# An antibody Fv against a gammaproteobacterial toxin

The target is a toxin from Gammaproteobacteria: MARYKLSELAEEDLRLISAKTIEKWGLSQAKKYVSLLHETMIQIATTPTLGRNRPELFETARSFPAQKHIVYYWQTEAGIEVARILHQRMDVLIAFE

The starting Fv, numbered sequentially along each chain: VH: DVQLQESGPSLVKPSQTLSLTCSVTGDSVTNTARSWIRKFPGNRLEYMGYVSRKGKAWYNPSLKSRISITRDTSKNQYYLDLNSVTTEDTATYYCANYGLDYWGQGTLVTVSA VL: DIVLTQSPATLSVTPGNSVSLSCRASQSVNERLHWYQQKSHESPRLLIKYADDLESGIPSRFSGSGSGTDFTLSINSVETEDFGMYFCQQDDLPPFTFGGGTKLEIK

Backbone model:
């Protein structure tokens, strides 16, 4: 069974996404949004080549869109490990410094 | 309040190194990544590269072996060096923030024998 | 590299009329498509960031739309100060690239 694992930074990214979504749109919308992110990460874990190569970030990096965010990850033996979950308008250079 | 100002020669001979300076005022050169862009005759723009807040450079692969972007935090300046120029490097050179929200006025550099 | 194709290359318009400028990307750039204006002898000026986010200080007659590969800059009721070059630019996937430009000129 393919699965995803969140890095420490990605776990924090997800917590901040949840908190901001709750603050702005409430708990019900945050639950729906996080569920959609989860579904996308499962999809990526099943087929890790779905994301485009991002070697400029790090050698094995790939990225794939999820709702208003981009999932940055690399392939593992069991599926994927998620490096970051960043808003699509966020400065990627600063996030990966 | 942020201002970027290019300076350097307007004429460079083929095979020489093109060297430009961007002077930053109203902001520290380290507060954001800093970029160089050029505009060729015929209105084609090229993103040349940047130096990050931590001083690491990224270069457009089309220029990789010829380009260097560095900075001097004590002078609040950053620099472009482009080696082995040809007439195809004739362009207006701009310094700009990484996000391209602030640009210098631009400086025309002609490469001619 | 992601190629941005702007069309038309030249737009002739009578002041007061509205226009739309197209930018198409060779692959998705999500929302990371930005629009610039450049008048003769001036530096580029950021108009729209992230496809639809109007930059502070830019007149509200400018607007943007699109996502993925197909983007539009709209100018409602063109004024004489709007003539010049317009460029789209992507910063989704390095190397970052610009479109070839659309020249907006008086009819």

All structures and binding outcomes here come from computer prediction, not from measurement.

## Around the toxin's Leu93 and Arg52

Q: Would heavy-chain Ala33 to Gly, with light-chain Asp53 to Gly, help or hurt the interaction?

A: Hurt, the prediction says, so the starting design remains the incumbent. In CDR-H1, glycine grazes the toxin's Leu93 as alanine does. In CDR-L2, position 53 loses its faint touch on the toxin's Arg89. Such small changes explain little, though the glycines may loosen their loops.

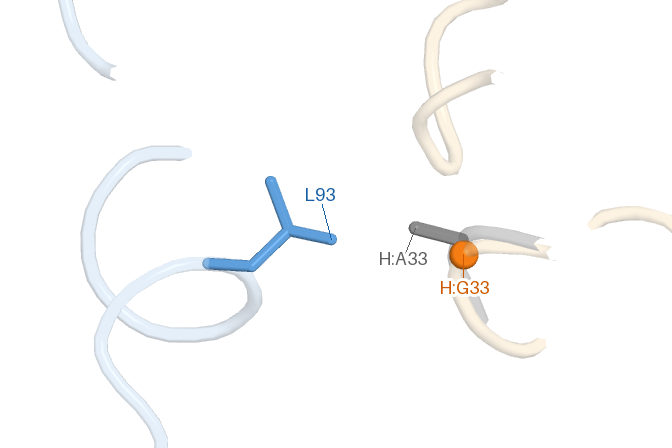
Heavy-chain Ala33 to Gly near target Leu93, with the old binder laid onto the new pose; old side chains are gray, new ones orange and target residues blue. Throughout, dashed lines are the polar contacts of just the one model drawn; some don't hold up in repeat predictions, and the text doesn't count them.

Q: Does light-chain Asp92 to Tyr weaken or strengthen association with the toxin?

A: It is predicted to weaken it greatly, and the incumbent stays. This CDR-L3 aspartate forms a salt bridge with the toxin's Arg52 and hydrogen-bonds through its backbone to the toxin's Arg54. The mutant cannot be placed reliably, plausibly because a bulky, neutral ring replaces a small charge partner.

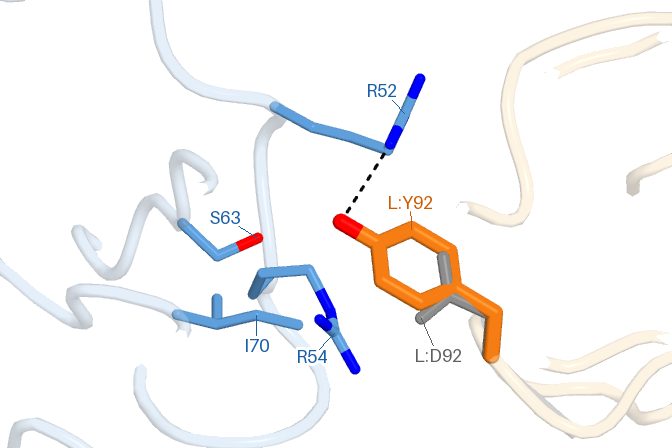
Light-chain Asp92 to Tyr, with target Arg52, Arg54, Ser63 and Ile70.

Q: Do heavy-chain Arg53 to Lys and Tyr98 to Ile cost us any binding?

A: Yes, predicted binding drops, and neither is kept. Arg53 in CDR-H2 pairs with the toxin's Glu97, while the shorter lysine finds no stable partner. Tyr98 in CDR-H3 rests against the toxin's Asp91 and Leu93, but isoleucine only brushes Asp91. Light-chain Phe96 now meets that leucine, and light-chain Glu31 loses its salt bridge to the toxin's Lys68. Either mutation could be responsible.

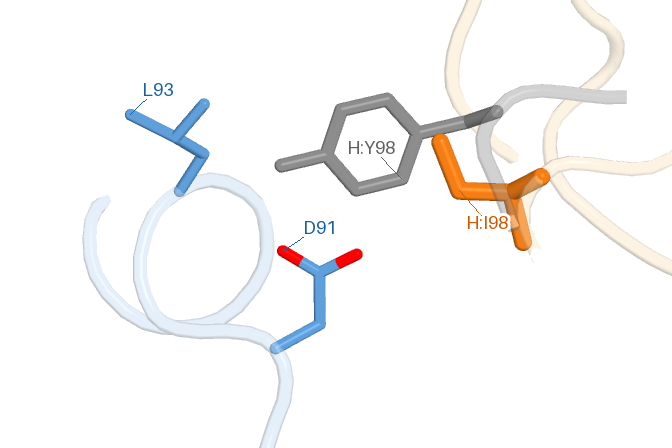
Heavy-chain Tyr98 to Ile, with target Asp91 and Leu93.

## CDR-L2 and the heavy-chain loops

Q: Is light-chain Tyr50 to Phe bad news for binding?

A: No, good news: predicted binding rises, and this mutant becomes the incumbent. In CDR-L2, tyrosine lies against the toxin's Arg89 and hydrogen-bonds to its backbone. Phenylalanine keeps the packing and bonds to Arg89 through its own backbone instead. The ring seems to be what matters, perhaps settling better without the hydroxyl.

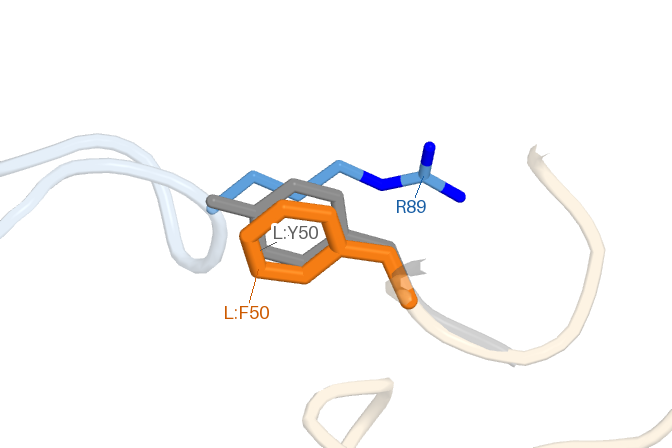
Light-chain Tyr50 to Phe, with target Arg89.

Q: What consequence do heavy-chain Thr32 to Val and Ala57 to Leu have for binding?

A: Predicted binding becomes stronger, and both join the incumbent. Neither position, in CDR-H1 and CDR-H2 respectively, holds a steady contact before or after. Nearby, however, heavy-chain Ser52 now packs against the toxin's Leu93, and heavy-chain Lys56 hydrogen-bonds to the backbone of the toxin's Glu56 and Leu57. The more hydrophobic side chains may reposition CDR-H2, though the credit cannot be divided between them.

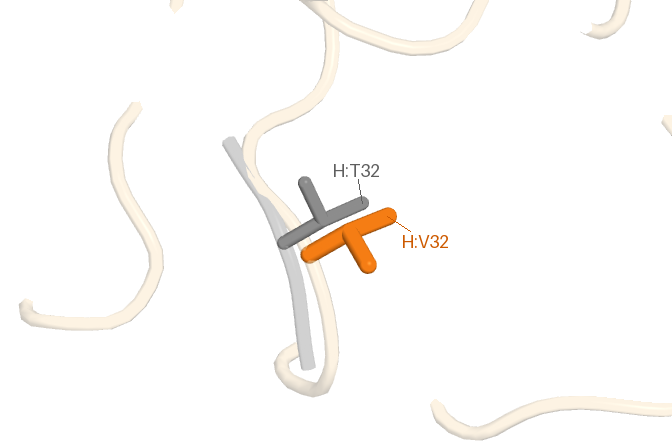
Heavy-chain Thr32 to Val, with no target residue close enough to draw.

Q: How would heavy-chain Lys56 to Arg, with light-chain Phe50 to Tyr, change engagement with the toxin?

A: They weaken modelled engagement and are set aside. Arginine keeps the charge but only skims the toxin's Glu56 and Leu57, losing lysine's hydrogen bonds to their backbone. Tyrosine adds a bond to the backbone of the toxin's Arg89, yet it also undoes an earlier gain, so both mutations may contribute.

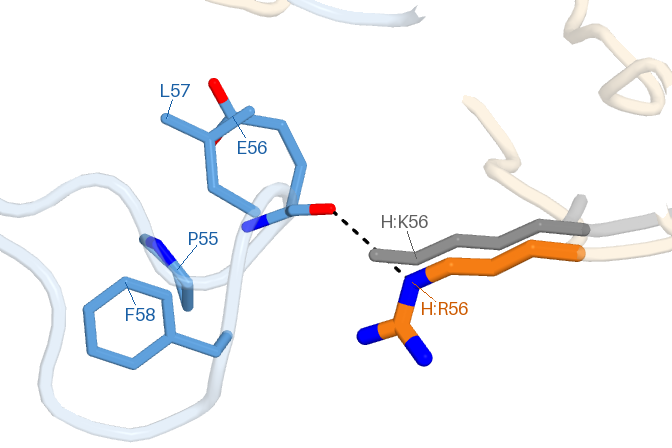
Heavy-chain Lys56 to Arg, with target Pro55, Glu56, Leu57 and Phe58.

## The light-chain loops and their neighbours

Q: Would light-chain Asn30 to Tyr and Leu93 to Asp help or hurt?

A: Hurt, and badly, in the prediction; the incumbent stands. Asn30 in CDR-L1 lightly touches the toxin's Pro65, Ile70 and Gln88, whereas tyrosine packs against Pro65. In CDR-L3, aspartate lies against the toxin's Arg52 as leucine does, but forms no salt bridge. Light-chain Gln27 also loses its hydrogen bond to that arginine. Crowding or a poorly paired charge could contribute, but the contacts hardly explain so large a fall.

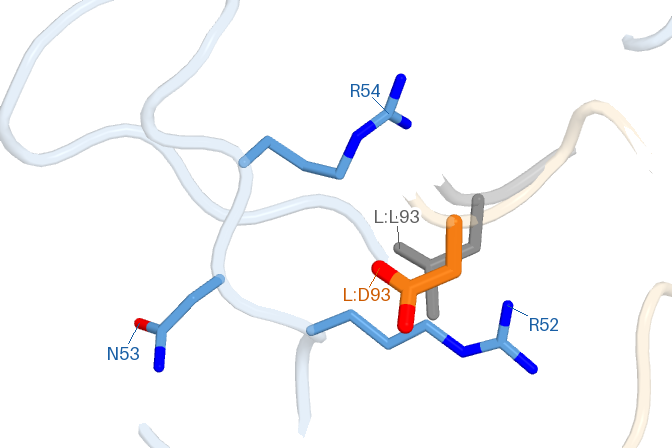
Light-chain Leu93 to Asp, with target Arg52, Asn53 and Arg54.

Q: Do light-chain Asn30 to Pro and Asp53 to Ser weaken or strengthen the association?

A: They weaken the computed association, so neither carries forward. Proline still grazes the toxin's Ile70 and Gln88 but leaves Pro65, while serine gains a hydrogen bond to the toxin's Arg89. Proline's rigid backbone may distort CDR-L1 enough to outweigh that bond, though this pair cannot show it.

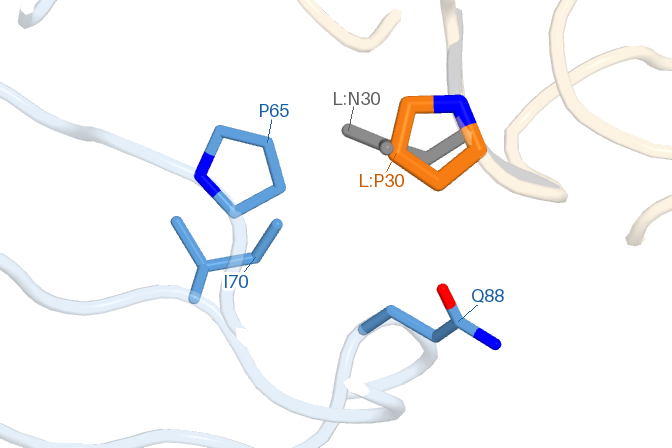
Light-chain Asn30 to Pro, with target Pro65, Ile70 and Gln88.

Q: Does light-chain Asp53 to Ala cost us anything?

A: No, predicted binding roughly holds, and the incumbent is retained. Alanine brushes the toxin's Arg89 just as aspartate does, although heavy-chain Ser52 slips off the toxin's Leu93. The charge at light-chain position 53 appears dispensable.

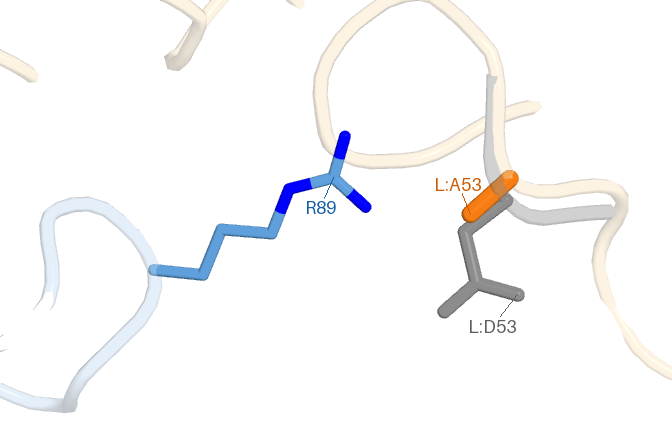
Light-chain Asp53 to Ala, with target Arg89.

Q: Is heavy-chain Lys56 to His, with light-chain Phe50 to Asp, bad news?

A: Yes, predicted binding suffers severely, and both are dropped. No trustworthy pose emerges, so the new contacts are unknown. Histidine may be too short to reach the backbone of the toxin's Glu56 and Leu57, and aspartate has no ring to lay against the toxin's Arg89.

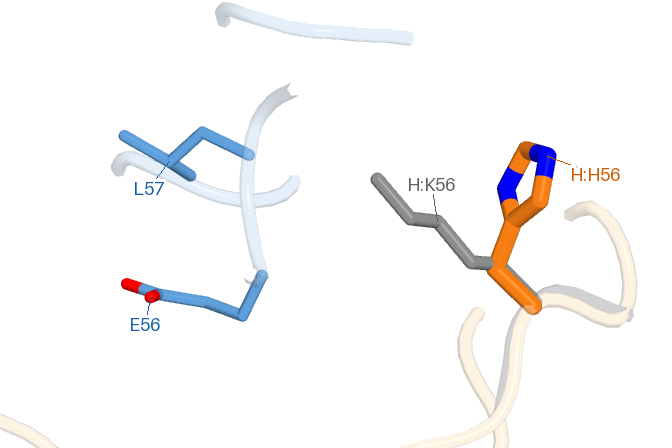
Heavy-chain Lys56 to His, laid onto the incumbent's pose, with target Glu56 and Leu57.

Q: What consequence does light-chain Asn30 to Gly have?

A: Essentially none for predicted binding, so the incumbent keeps asparagine. Glycine gives up the glancing contacts with the toxin's Pro65, Ile70 and Gln88. These apparently add little, so simply losing them is unlikely to explain the tyrosine and proline mutants.

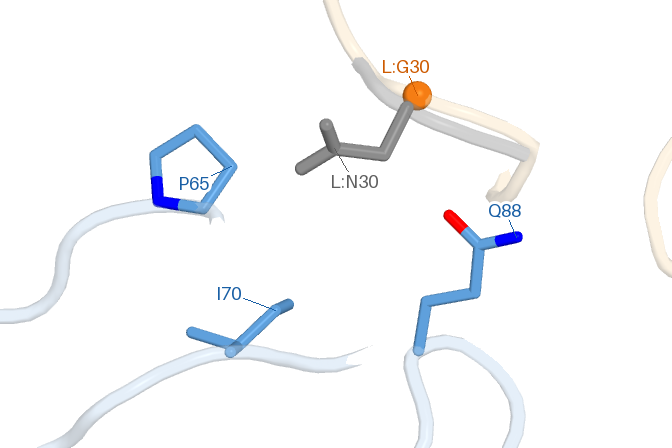
Light-chain Asn30 to Gly, with target Pro65, Ile70 and Gln88.

## Along the toxin's charged surface

Q: How would heavy-chain Tyr50 to Arg, with light-chain Ser28 to Leu, change engagement?

A: Predicted engagement weakens, and the incumbent stays. Arginine in CDR-H2 still packs against the toxin's Leu93, and leucine in CDR-L1 keeps the backbone hydrogen bond to the toxin's Arg52. Light-chain Asp92 regains a backbone bond to the toxin's Arg54, but heavy-chain Lys56 loses its bond to target Leu57, and light-chain Gln27 its bond to target Arg52. One possibility is that a charged group suits the toxin's leucine less well than a ring does.

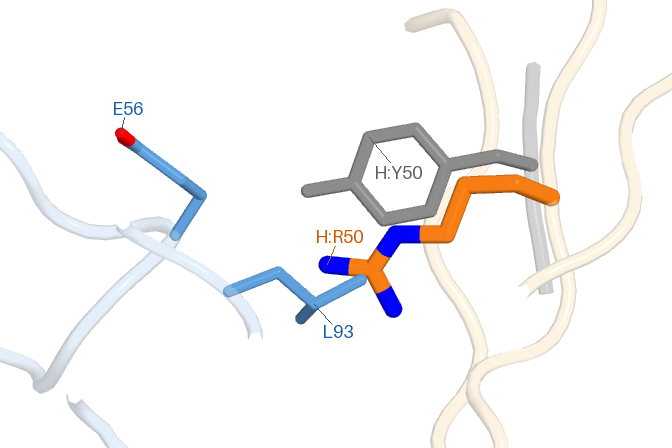
Heavy-chain Tyr50 to Arg, with target Glu56 and Leu93.

Q: Would light-chain Phe50 to Glu help or hurt?

A: It is predicted to hurt a great deal and is discarded. Phenylalanine's packing and backbone bond with the toxin's Arg89 give way to a complex that cannot be modelled with confidence. An acid facing arginine sounds attractive, but light-chain Glu31 and Asp52 already pair with it. This position seems to need a flat ring rather than more negative charge.

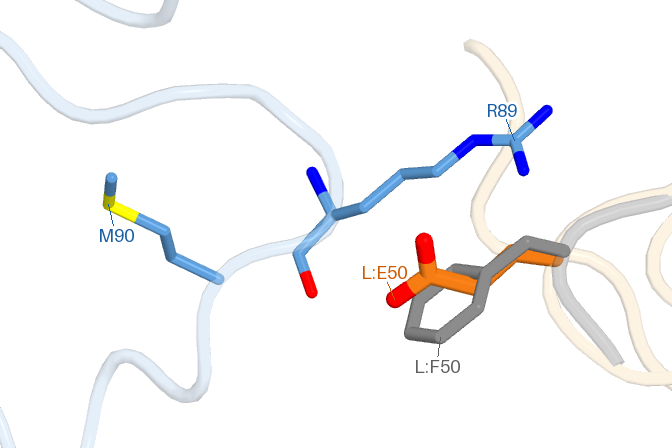
Light-chain Phe50 to Glu, laid onto the incumbent's pose, with target Arg89 and Met90.

Q: Do heavy-chain Arg53 to Asp and light-chain Glu31 to Pro weaken or strengthen the association?

A: They weaken it in the model, and neither is adopted. Arg53 packs against the toxin's Ile94 and pairs with its Glu97; aspartate instead puts like charges together. In CDR-L1, proline keeps the packing against the toxin's Gln88 but loses Glu31's hydrogen bond to it and the salt bridges to target Lys68 and Arg89.

Heavy-chain contacts also shuffle. Ser52 leaves target Leu93 to bond with Glu97, Lys56 gives up target Glu56 and replaces Lys54 against Glu97, and Tyr98 gains target Asp91. These shifts apparently cannot offset the lost charge pairs.

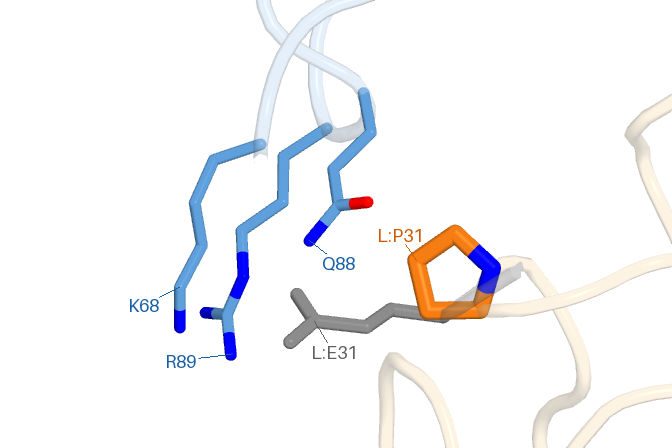
Light-chain Glu31 to Pro, with target Lys68, Gln88 and Arg89.

Q: Does light-chain Gln27 to Ala cost us any binding?

A: No real cost is predicted, and the incumbent is unchanged. The CDR-L1 hydrogen bond to the toxin's Arg52 fades to a light touch. That bond seems expendable, so its loss probably does not explain the weaker mutants that lack it.

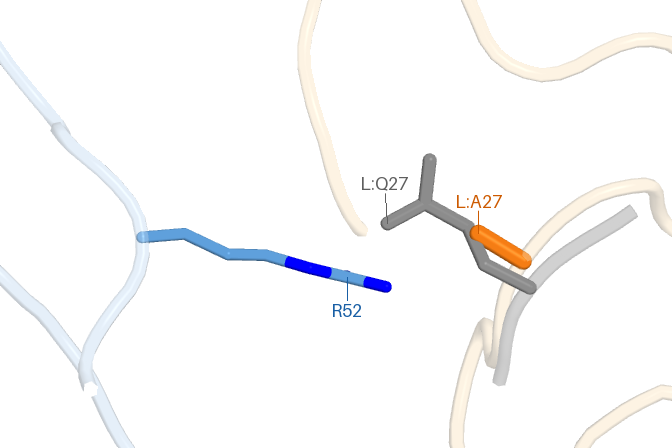
Light-chain Gln27 to Ala, with target Arg52.

Q: Is light-chain Asp92 to Gln bad news for binding?

A: Yes, predicted binding suffers, and aspartate stays. Glutamine loses the salt bridge to the toxin's Arg52 and only grazes target Arg52, Arg54 and Ile70. Heavy-chain Ser52 also leaves target Leu93, and light-chain Gln27 loses its bond to target Arg52. Together with the tyrosine mutant, this suggests that the negative charge matters.

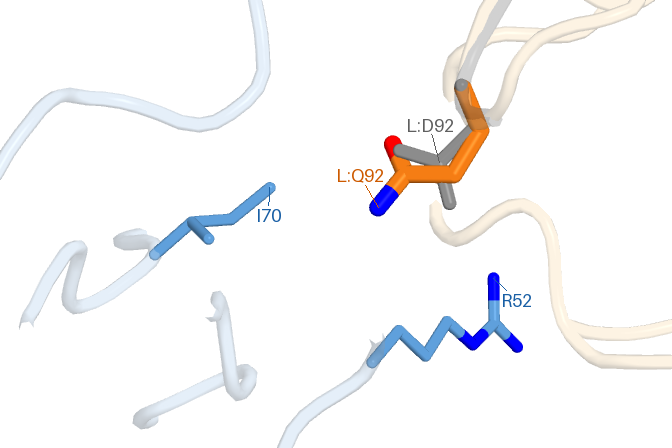
Light-chain Asp92 to Gln, with target Arg52 and Ile70.

Q: What consequence do light-chain Phe50 to Tyr and Leu93 to Gly have?

A: Computed binding becomes weaker, so neither is kept. Tyrosine again adds a bond to the backbone of the toxin's Arg89 while reversing the earlier gain. Glycine has no side chain to replace leucine's packing against the toxin's Arg52. That loss may matter, but its share cannot be separated.

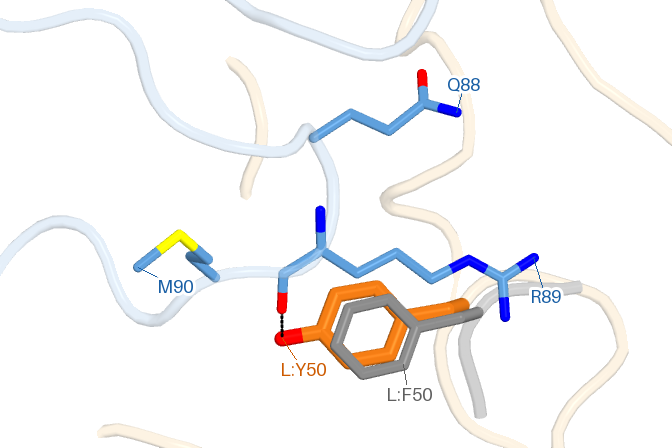
Light-chain Phe50 to Tyr, with target Gln88, Arg89 and Met90.

## The whole interface

The best design carries light-chain Tyr50 to Phe and heavy-chain Thr32 to Val and Ala57 to Leu. It is predicted to bind far better than the start, with a confidently modelled interface.

Its sequence: VH: DVQLQESGPSLVKPSQTLSLTCSVTGDSVTNVARSWIRKFPGNRLEYMGYVSRKGKLWYNPSLKSRISITRDTSKNQYYLDLNSVTTEDTATYYCANYGLDYWGQGTLVTVSA VL: DIVLTQSPATLSVTPGNSVSLSCRASQSVNERLHWYQQKSHESPRLLIKFADDLESGIPSRFSGSGSGTDFTLSINSVETEDFGMYFCQQDDLPPFTFGGGTKLEIK

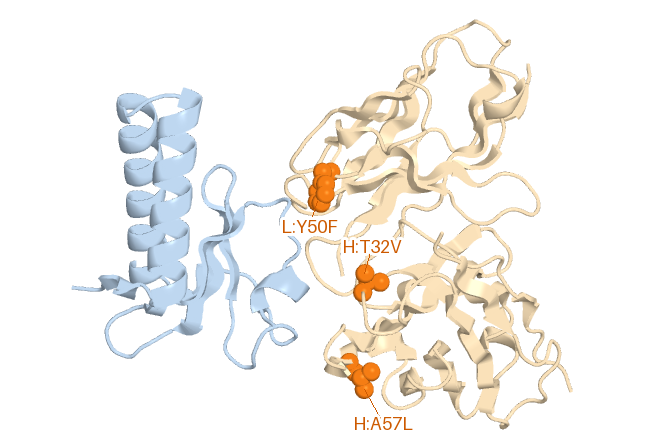
The whole final complex, with the target pale blue, the binder pale orange and the side chains changed from the start as orange spheres.

On the light chain, the predictions favor an acid at 92 for the toxin's Arg52 and a ring at 50, preferably phenylalanine, for its Arg89. The modelled interface also uses light-chain Glu31 and Asp52 as charge partners and Arg32 to bond to the backbone of target Gln88 and Met90. Light-chain positions 27, 30 and 53 each tolerate a smaller residue.

On the heavy chain, they favor keeping Tyr50 and Tyr98 against target Leu93, Arg53 opposite target Glu97, and Lys56 reaching the backbone at target Glu56 and Leu57, with hydrophobic residues at 32 and 57 in support. This evidence, like that for light-chain Glu31 and Leu93, comes from paired mutations and is less certain.

The predictions argue against an acid at light-chain 50, a neutral residue at light-chain 92 and, more tentatively, an acid facing the toxin's Glu97 or proline in CDR-L1.